Substitutions in a nanobody against a Mov34/MPN/PAD-1 family protein

The target is a Mov34/MPN/PAD-1 family protein from the DPANN group, possibly a single domain of it: MAWKIKHTVVHAILESAKHTYPDEFIALLGGNNKEQTITELVILPAIFGSEHAELRTDLLPFNANTVGSIHSHPGYSNRPSPEDLDTFAELGPIHLIVCEPFTEHNMAAYDQNGRKIQLQIVSEIQQK

The starting nanobody, numbered sequentially along its chain: QVQLQESGGGLVQAGGSLRLSCAASGSISSSNFMGWYRQAPGKQRELLASILVPGVPIYADSVKDRFTISRDNAKNTVYLQINSLKPEDTAVYYCNSVRFLRRGRIDAYWGQGTQVTVSS

Computed backbone of the complex, before any changes:
């Protein structure tokens, strides 16, 4: 079973990883869990309001549009660490890691248990 | 701590344009998303645009042809150019900063907002 991701989201991930290097790029993924599609980067979960504060997303109700996470490794391995696995279990069904060099070939997808899954890059997400 | 100060709002005729600015101070880094939201009376706050990396903006579908977000990292300032304004664009416009942290944490900060009023 393969997840699909829009190429525009992949482009944004790769550019973000290059520009934040040597720091990690971290973000959440938006899409549709039933369709197994990733269509956007999630900038702010819709659940919380206008107040300033540090918020814990692991304590939030699951947002139907948030499907997982993405982060970069400032090194040559895109395999999840034990810390990554703890995060994956809490943040949804799909997780991406990209490593150096930051290209499509170095982006890997994992399920919430850290098992590698297939990711297909597409130009458009069809809904009909 | 992050502090955000919006400016550039005001009254404008339909079809006009405004450029909103948001200056950030404090612990802003290249890892902070900067964005613009708006909230009309009686409605929920909605995302308009966000940007982390210059040249790779994210737009809501409703505004992608009329609004342009840009970011000047040297000045820690994000801009929103809003063109072809319509009365339904009348709202308070908020600047926002988001940093995603390990273990699923999020630091989110908001400005006080700037009013945009579009007359017919």
């Amino acid at each position: 079973m393969a997840w699909k991701i829009k190429h525009t989201v992949v482009h944004a991930i790769l550019e973000s990883a290059k520009h934040t290097y040597p720091d990690e790029f971290i973000a959440l993924l938006g899409g549709n869990n039933k369709e197994q599609t990733i269509t956007e980067l999630v900038i702010l979960p819709a659940i919380f309001g206008s107040e300033h504060a540090e918020l814990r997303t692991d304590l939030l109700p699951f947002n139907a549009n948030t499907v997982g996470s993405i982060h970069s490794h400032p090194g040559y391995s895109n395999r999840p660490s034990p810390e990554d696995l703890d995060t994956f279990a809490e943040l949804g069904p799909i997780h991406l890691i990209v490593c150096e060099p930051f290209t499509e070939h170095n982006m890997a997808a994992y399920d919430q248990n850290g098992r590698k899954i297939q990711l297909q890059i597409v130009s458009e997400i069809q809904q009909k | 701590q992050v502090q955000l100060q919006e400016s550039g709002g005001g009254l404008v005729q339909a079809g006009g344009s405004l450029r909103l600015s948001c200056a950030a101070s404090g612990s802003i880094s290249s890892s902070n998303f900067m964005g613009w939201y708006r909230q009309a009376p009686g409605k929920q706050r909605e995302l308009l645009a966000s940007i982390l990396v210059p040249g790779v903006p994210i737009y809501a579908d409703s505004v992608k042809d009329r609004f342009t977000i840009s970011r000047d990292n040297a000045k820690n300032t994000v801009y929103l150019q809003i063109n072809s304004l319509k009365p339904e664009d009348t709202a308070v416009y908020y600047c926002n900063s988001v940093r995603f942290l390990r273990r699923g944490r999020i630091d989110a900060y908001w400005g006080q907002g700037t009013q945009v009023t579009v007359s017919s």

Every structure here is predicted, and every binding outcome is computed from those structures rather than measured.

The first variant changes Leu101 to Asn and Ala108 to Val in the binder's CDR3. Leu101 grazes target Ile26 and Glu54, and Ala108 grazes Glu51, His52 and Ala53. Once both are adopted, the binder is predicted to bind much more loosely. No reliable pose emerges, and such faint contacts do not explain why.

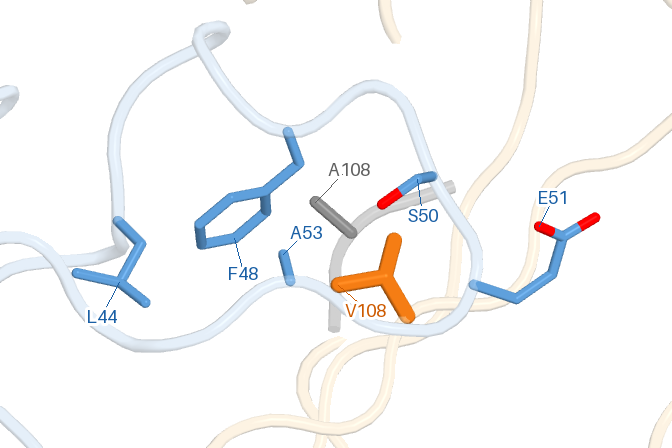
Ala108 to Val near target Glu51 and Ala53, with the old side chain gray, the new one orange and target residues blue. The close-ups each come from a single predicted structure, whose polar contacts are dashed; the text follows the consensus of the predictions, so the two can differ.

Returning to the starting design, Gly104 to Trp alters a CDR3 residue that brushes target Leu55, Thr57 and Leu91. The modelled interaction is weakened, and the binder's placement becomes uncertain. The loop may lack room for an indole, or depend on glycine's backbone freedom.

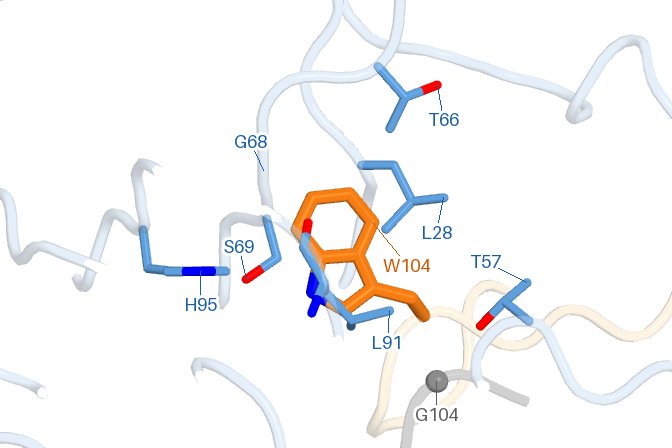
Gly104 to Trp, laid onto the earlier pose, near target Thr57 and Leu91.

Val98 to Phe comes with Arg102 to Asp, both in CDR3. Val98 lightly touches target Ile43 and Leu44, while Arg102 forms a salt bridge with Glu24. The pair presumably makes the binder far inferior to the starting design, and no convincing complex forms. Aspartate would face a like charge at Glu24, though the bulky phenylalanine could also contribute.

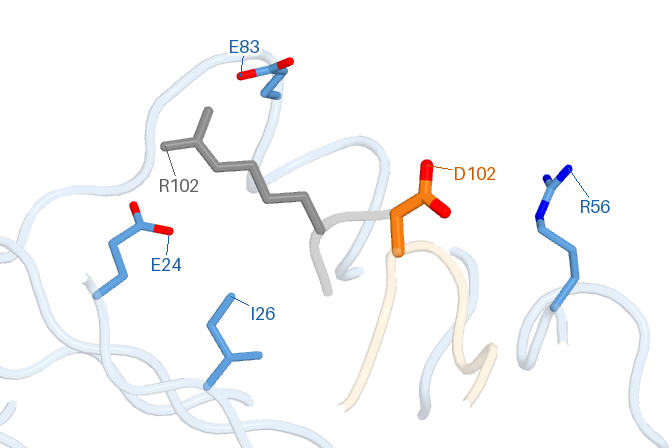
Arg102 to Asp, laid onto the earlier pose, near target Glu24 and Glu83.

In CDR1, Ser30 to His replaces a residue that just reaches target His19 and Thr20. The prediction: a much worse binder. It finds no dependable pose, for reasons the serine's contacts do not reveal.

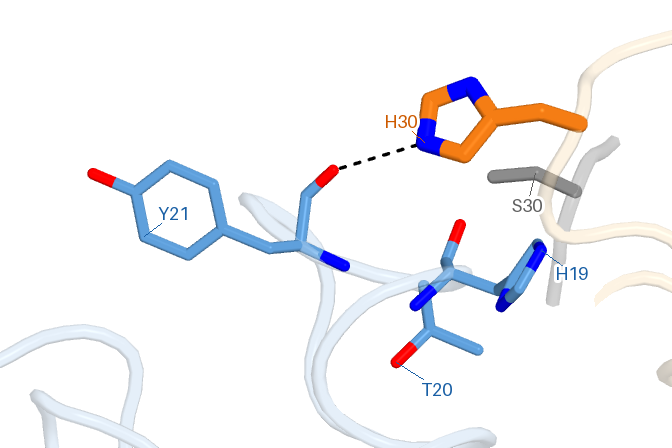
Ser30 to His beside target His19, Thr20 and Tyr21.

The next variant combines Phe33 to Tyr in CDR1 with Arg103 to Ala in CDR3. Phe33 lies against target Phe25, Ala27 and Ile43, and Arg103 skims Thr87. Where these substitutions are made, predicted affinity falls steeply and the pose is unresolved. A hydroxyl may suit that nonpolar patch poorly, or the binder may miss a positive charge.

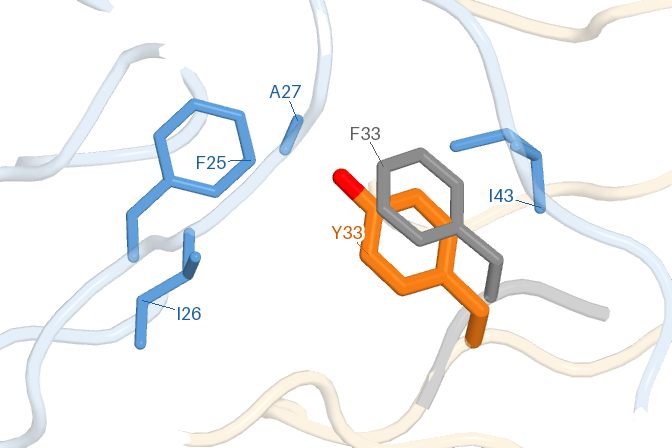
Phe33 to Tyr against target Phe25, Ala27 and Ile43.

Ser30 to His is now paired with Ala108 to His, again in the starting design, where both residues make only glancing contacts. This binder is predicted to bind more tightly and becomes the best design so far. His30 rests against target His19 and His108 against Ala46, while binder Leu52 gains contact with His19 and Trp110 with Phe48. Since His30 alone fared badly, His108 probably helps seat the binder, although it is never tested alone.

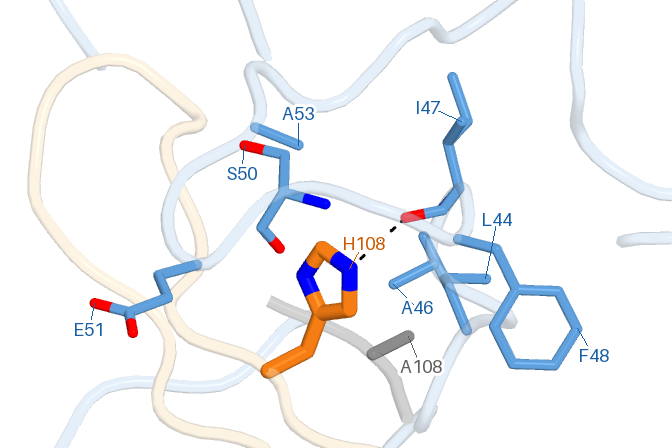
Ala108 to His near target Ala46 and Phe48.

With both histidines carried forward, CDR3 takes Phe100 to Leu and Leu101 to Ala. Phe100 nestles among target Ile26, Ala27, Leu28 and Ile43, whereas Leu101 hardly reaches Ile26 and His52. The computed interaction is greatly weakened, with no trustworthy pose. Lost hydrophobic packing is plausible, but could arise at either position.

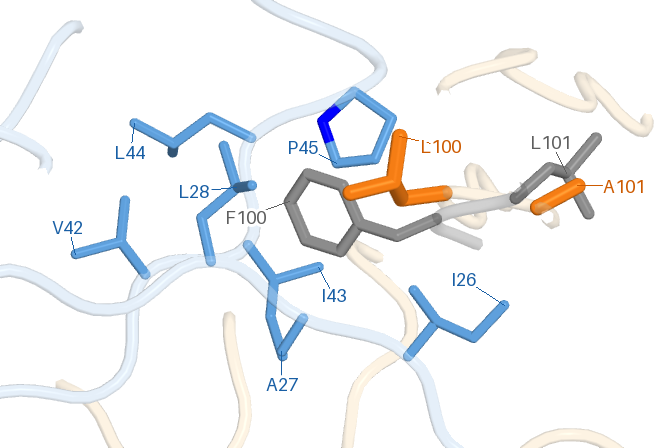
Phe100 to Leu and Leu101 to Ala near target Ile26, Leu28 and Ile43.

Another variant joins Phe100 to Leu with Ile106 to Val, at a CDR3 residue whose backbone hydrogen-bonds to that of target Ala53. This presumably leaves the binder far inferior to the best design so far, and the model cannot place it securely. Valine could keep that bond, so suspicion falls on the recurring leucine, without proof.

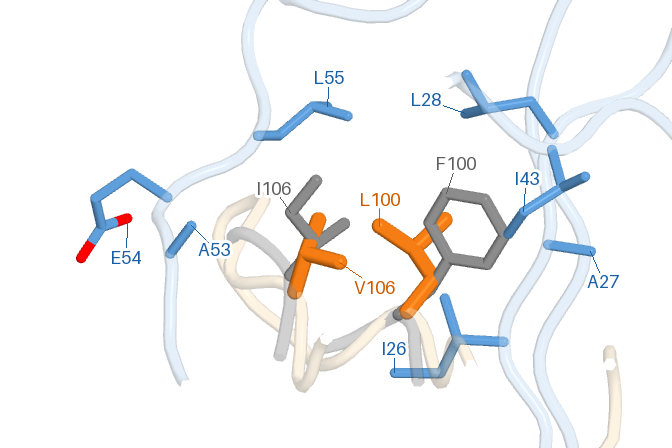
Phe100 to Leu and Ile106 to Val near target Ile26, Ala53 and Leu55.

Ile106 to Ser and Asp107 to Glu change neighbors that hydrogen-bond to the target's Ala53 backbone and His52, respectively. The prediction: a far poorer binder, without a settled pose. Serine may support the backbone pairing less well than isoleucine, and the longer glutamate may overshoot His52.

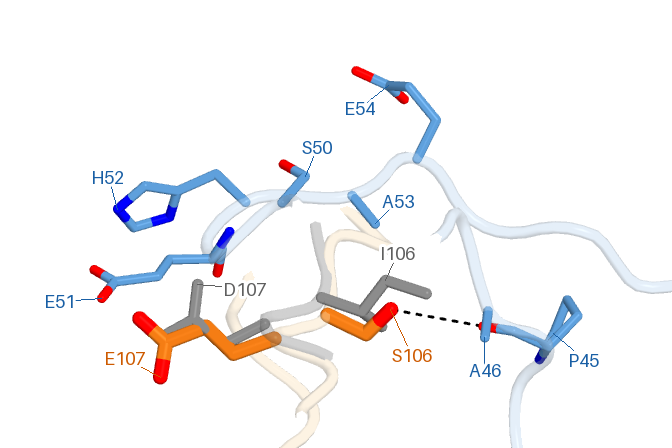
Ile106 to Ser and Asp107 to Glu near target His52, Ala53 and Glu54.

Phe100 to Tyr, on its own, adds a hydroxyl to the ring lying among target Ile26, Ala27, Leu28 and Ile43. Predicted affinity climbs, making this the best design so far. Tyr100 keeps that packing and hydrogen-bonds to the backbone of target Val42 and Ile43, while binder Val98 settles against Leu44. The gain likely comes from the hydroxyl finding polar partners beside a hydrophobic patch.

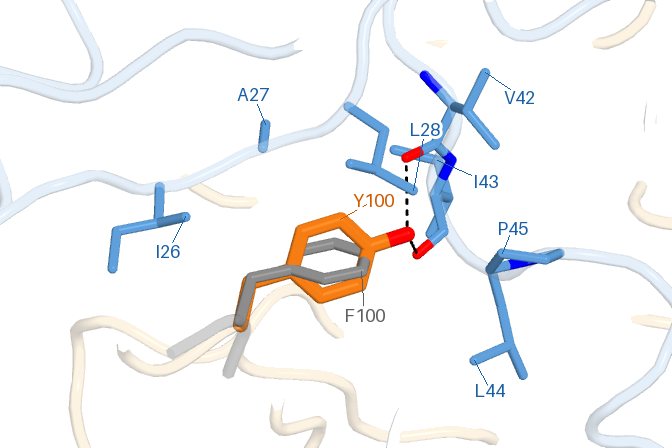
Phe100 to Tyr among target Ile26, Leu28, Val42 and Ile43.

With Tyr100 retained, Phe33 to Leu is combined with Leu52 to Glu in CDR2. Phe33 contacts target Phe25 and Ile43, and Leu52 sits against Ser16, His19 and Phe25. The binder is expected to bind far more loosely, and its position is indeterminate. Shrinking one side chain and charging the other probably spoils their shared cover of Phe25.

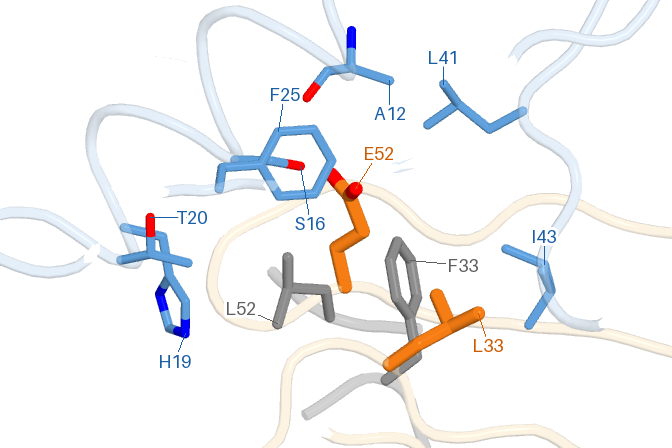
Leu52 to Glu and Phe33 to Leu, laid onto the earlier pose, near target His19, Phe25 and Ile43.

Val53 to Thr alters a CDR2 residue resting on the target helix at Glu15 and His19, and accompanies Ile106 to Leu, where isoleucine meets target Leu55. The modelled interaction is sharply weakened, leaving no credible pose. Both substitutions are conservative, and the contacts give no clear explanation.

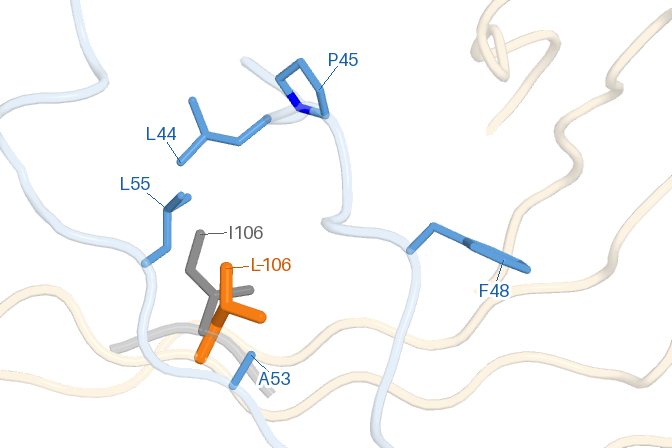
Ile106 to Leu near target Pro45, Ala53 and Leu55.

His30 to Ser and His108 to Ala restore the original residues while keeping Tyr100. At this stage His30 packs against and hydrogen-bonds with target His19, while His108 only brushes Phe48, Ser50, His52 and Ala53. The reversal presumably makes the binder much inferior to the best design so far. No firm pose remains, suggesting that the tyrosine design relies on one or both histidines.

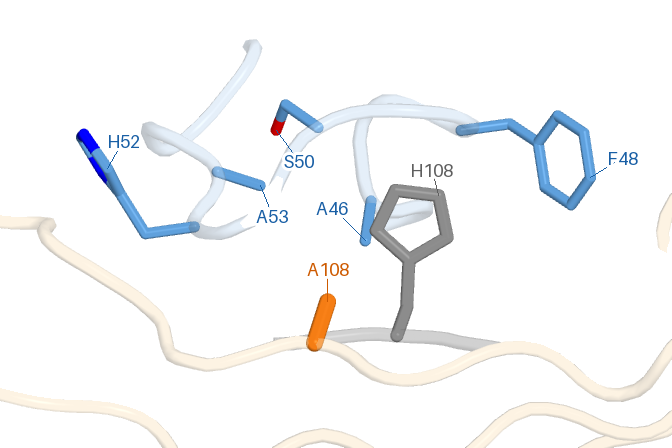
His108 to Ala near target Phe48, His52 and Ala53.

Ser31 to Ala in CDR1 comes with Arg105 to Gln in CDR3. Ser31 leans on target Thr20, and Arg105 forms a salt bridge with Glu54. The prediction: a much weaker binder, with no well-defined placement. Neutral glutamine cannot keep the salt bridge, a likely cost, though the alanine's share is unknown.

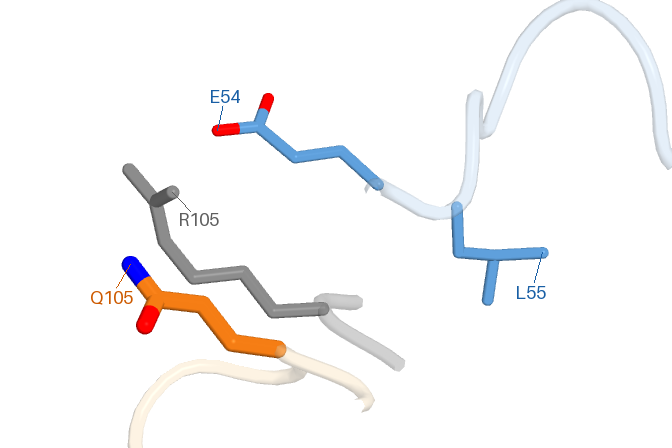
Arg105 to Gln, laid onto the earlier pose, near target Glu54 and Leu55.

Ser31 to Lys, at the same Thr20 contact, is combined with Tyr100 to Ile, where tyrosine provides hydrophobic packing and bonds to the target backbone. Predicted affinity climbs, and both substitutions are kept. Lys31 hydrogen-bonds to the backbone of target Thr20 and forms a salt bridge with Asp23, while Ile100 packs only against Ile26. Binder Arg99 gains a hydrogen bond to the Glu24 backbone and Arg102 one to His71. However, binder His30 loses its bond to the His19 backbone, and Val98 its packing on Leu44. The new polar contacts may outweigh these losses, but neither substitution can be credited alone.

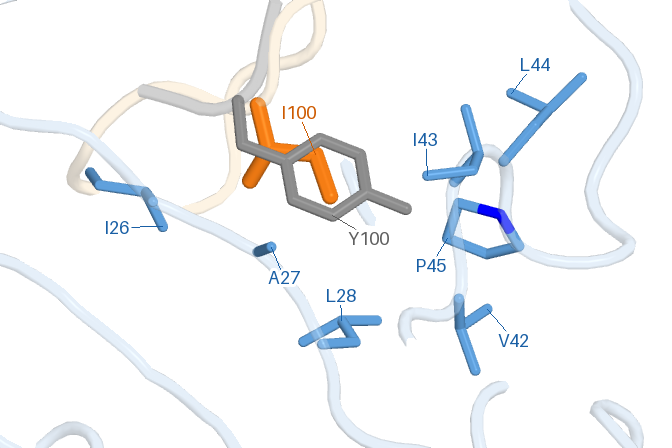
Tyr100 to Ile near target Ile26, Leu28 and Ile43.

That variant is the best overall, predicted to bind far better than the start, with a moderately confident interface. It carries His30, Lys31, Ile100 and His108: QVQLQESGGGLVQAGGSLRLSCAASGSISHKNFMGWYRQAPGKQRELLASILVPGVPIYADSVKDRFTISRDNAKNTVYLQINSLKPEDTAVYYCNSVRILRRGRIDHYWGQGTQVTVSS

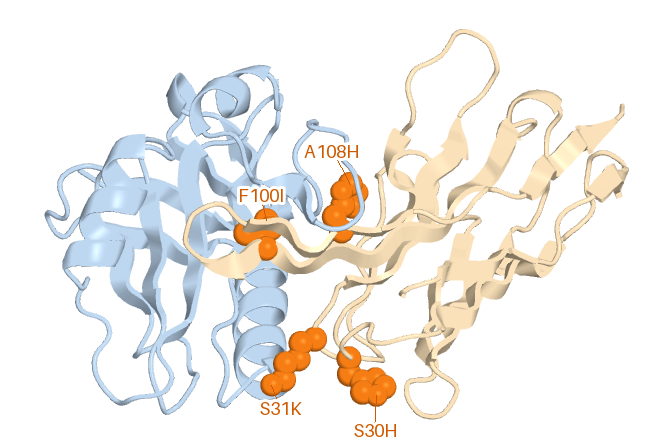
The final complex, with the target pale blue, the binder pale orange and side chains differing from the start as orange spheres.

The predictions favor a hydrophobic center flanked by positive charge. Binder Phe33, Leu52 and Ile58 cover the patch around target Phe25 and Ile43, Val53 and Val56 lie along the neighboring helix, and Ile106 meets Pro45 and Leu55 while pairing with the Ala53 backbone. Position 100 suits a hydrophobic side chain against target Ile26: tyrosine improves on phenylalanine, and isoleucine serves alongside Lys31. Basic residues at binder positions 31, 99, 102 and 103 complement target Asp23, Glu24, Glu83 and Asp84, and histidines at 30 and 108 are favored as a pair. The models argue against tryptophan at 104 and His30 alone. Less certainly, because these were only tried in pairs, they discourage removing the CDR3 arginines, placing acids at 52 or 102, using leucine at 100, and replacing Phe33 or Ile106.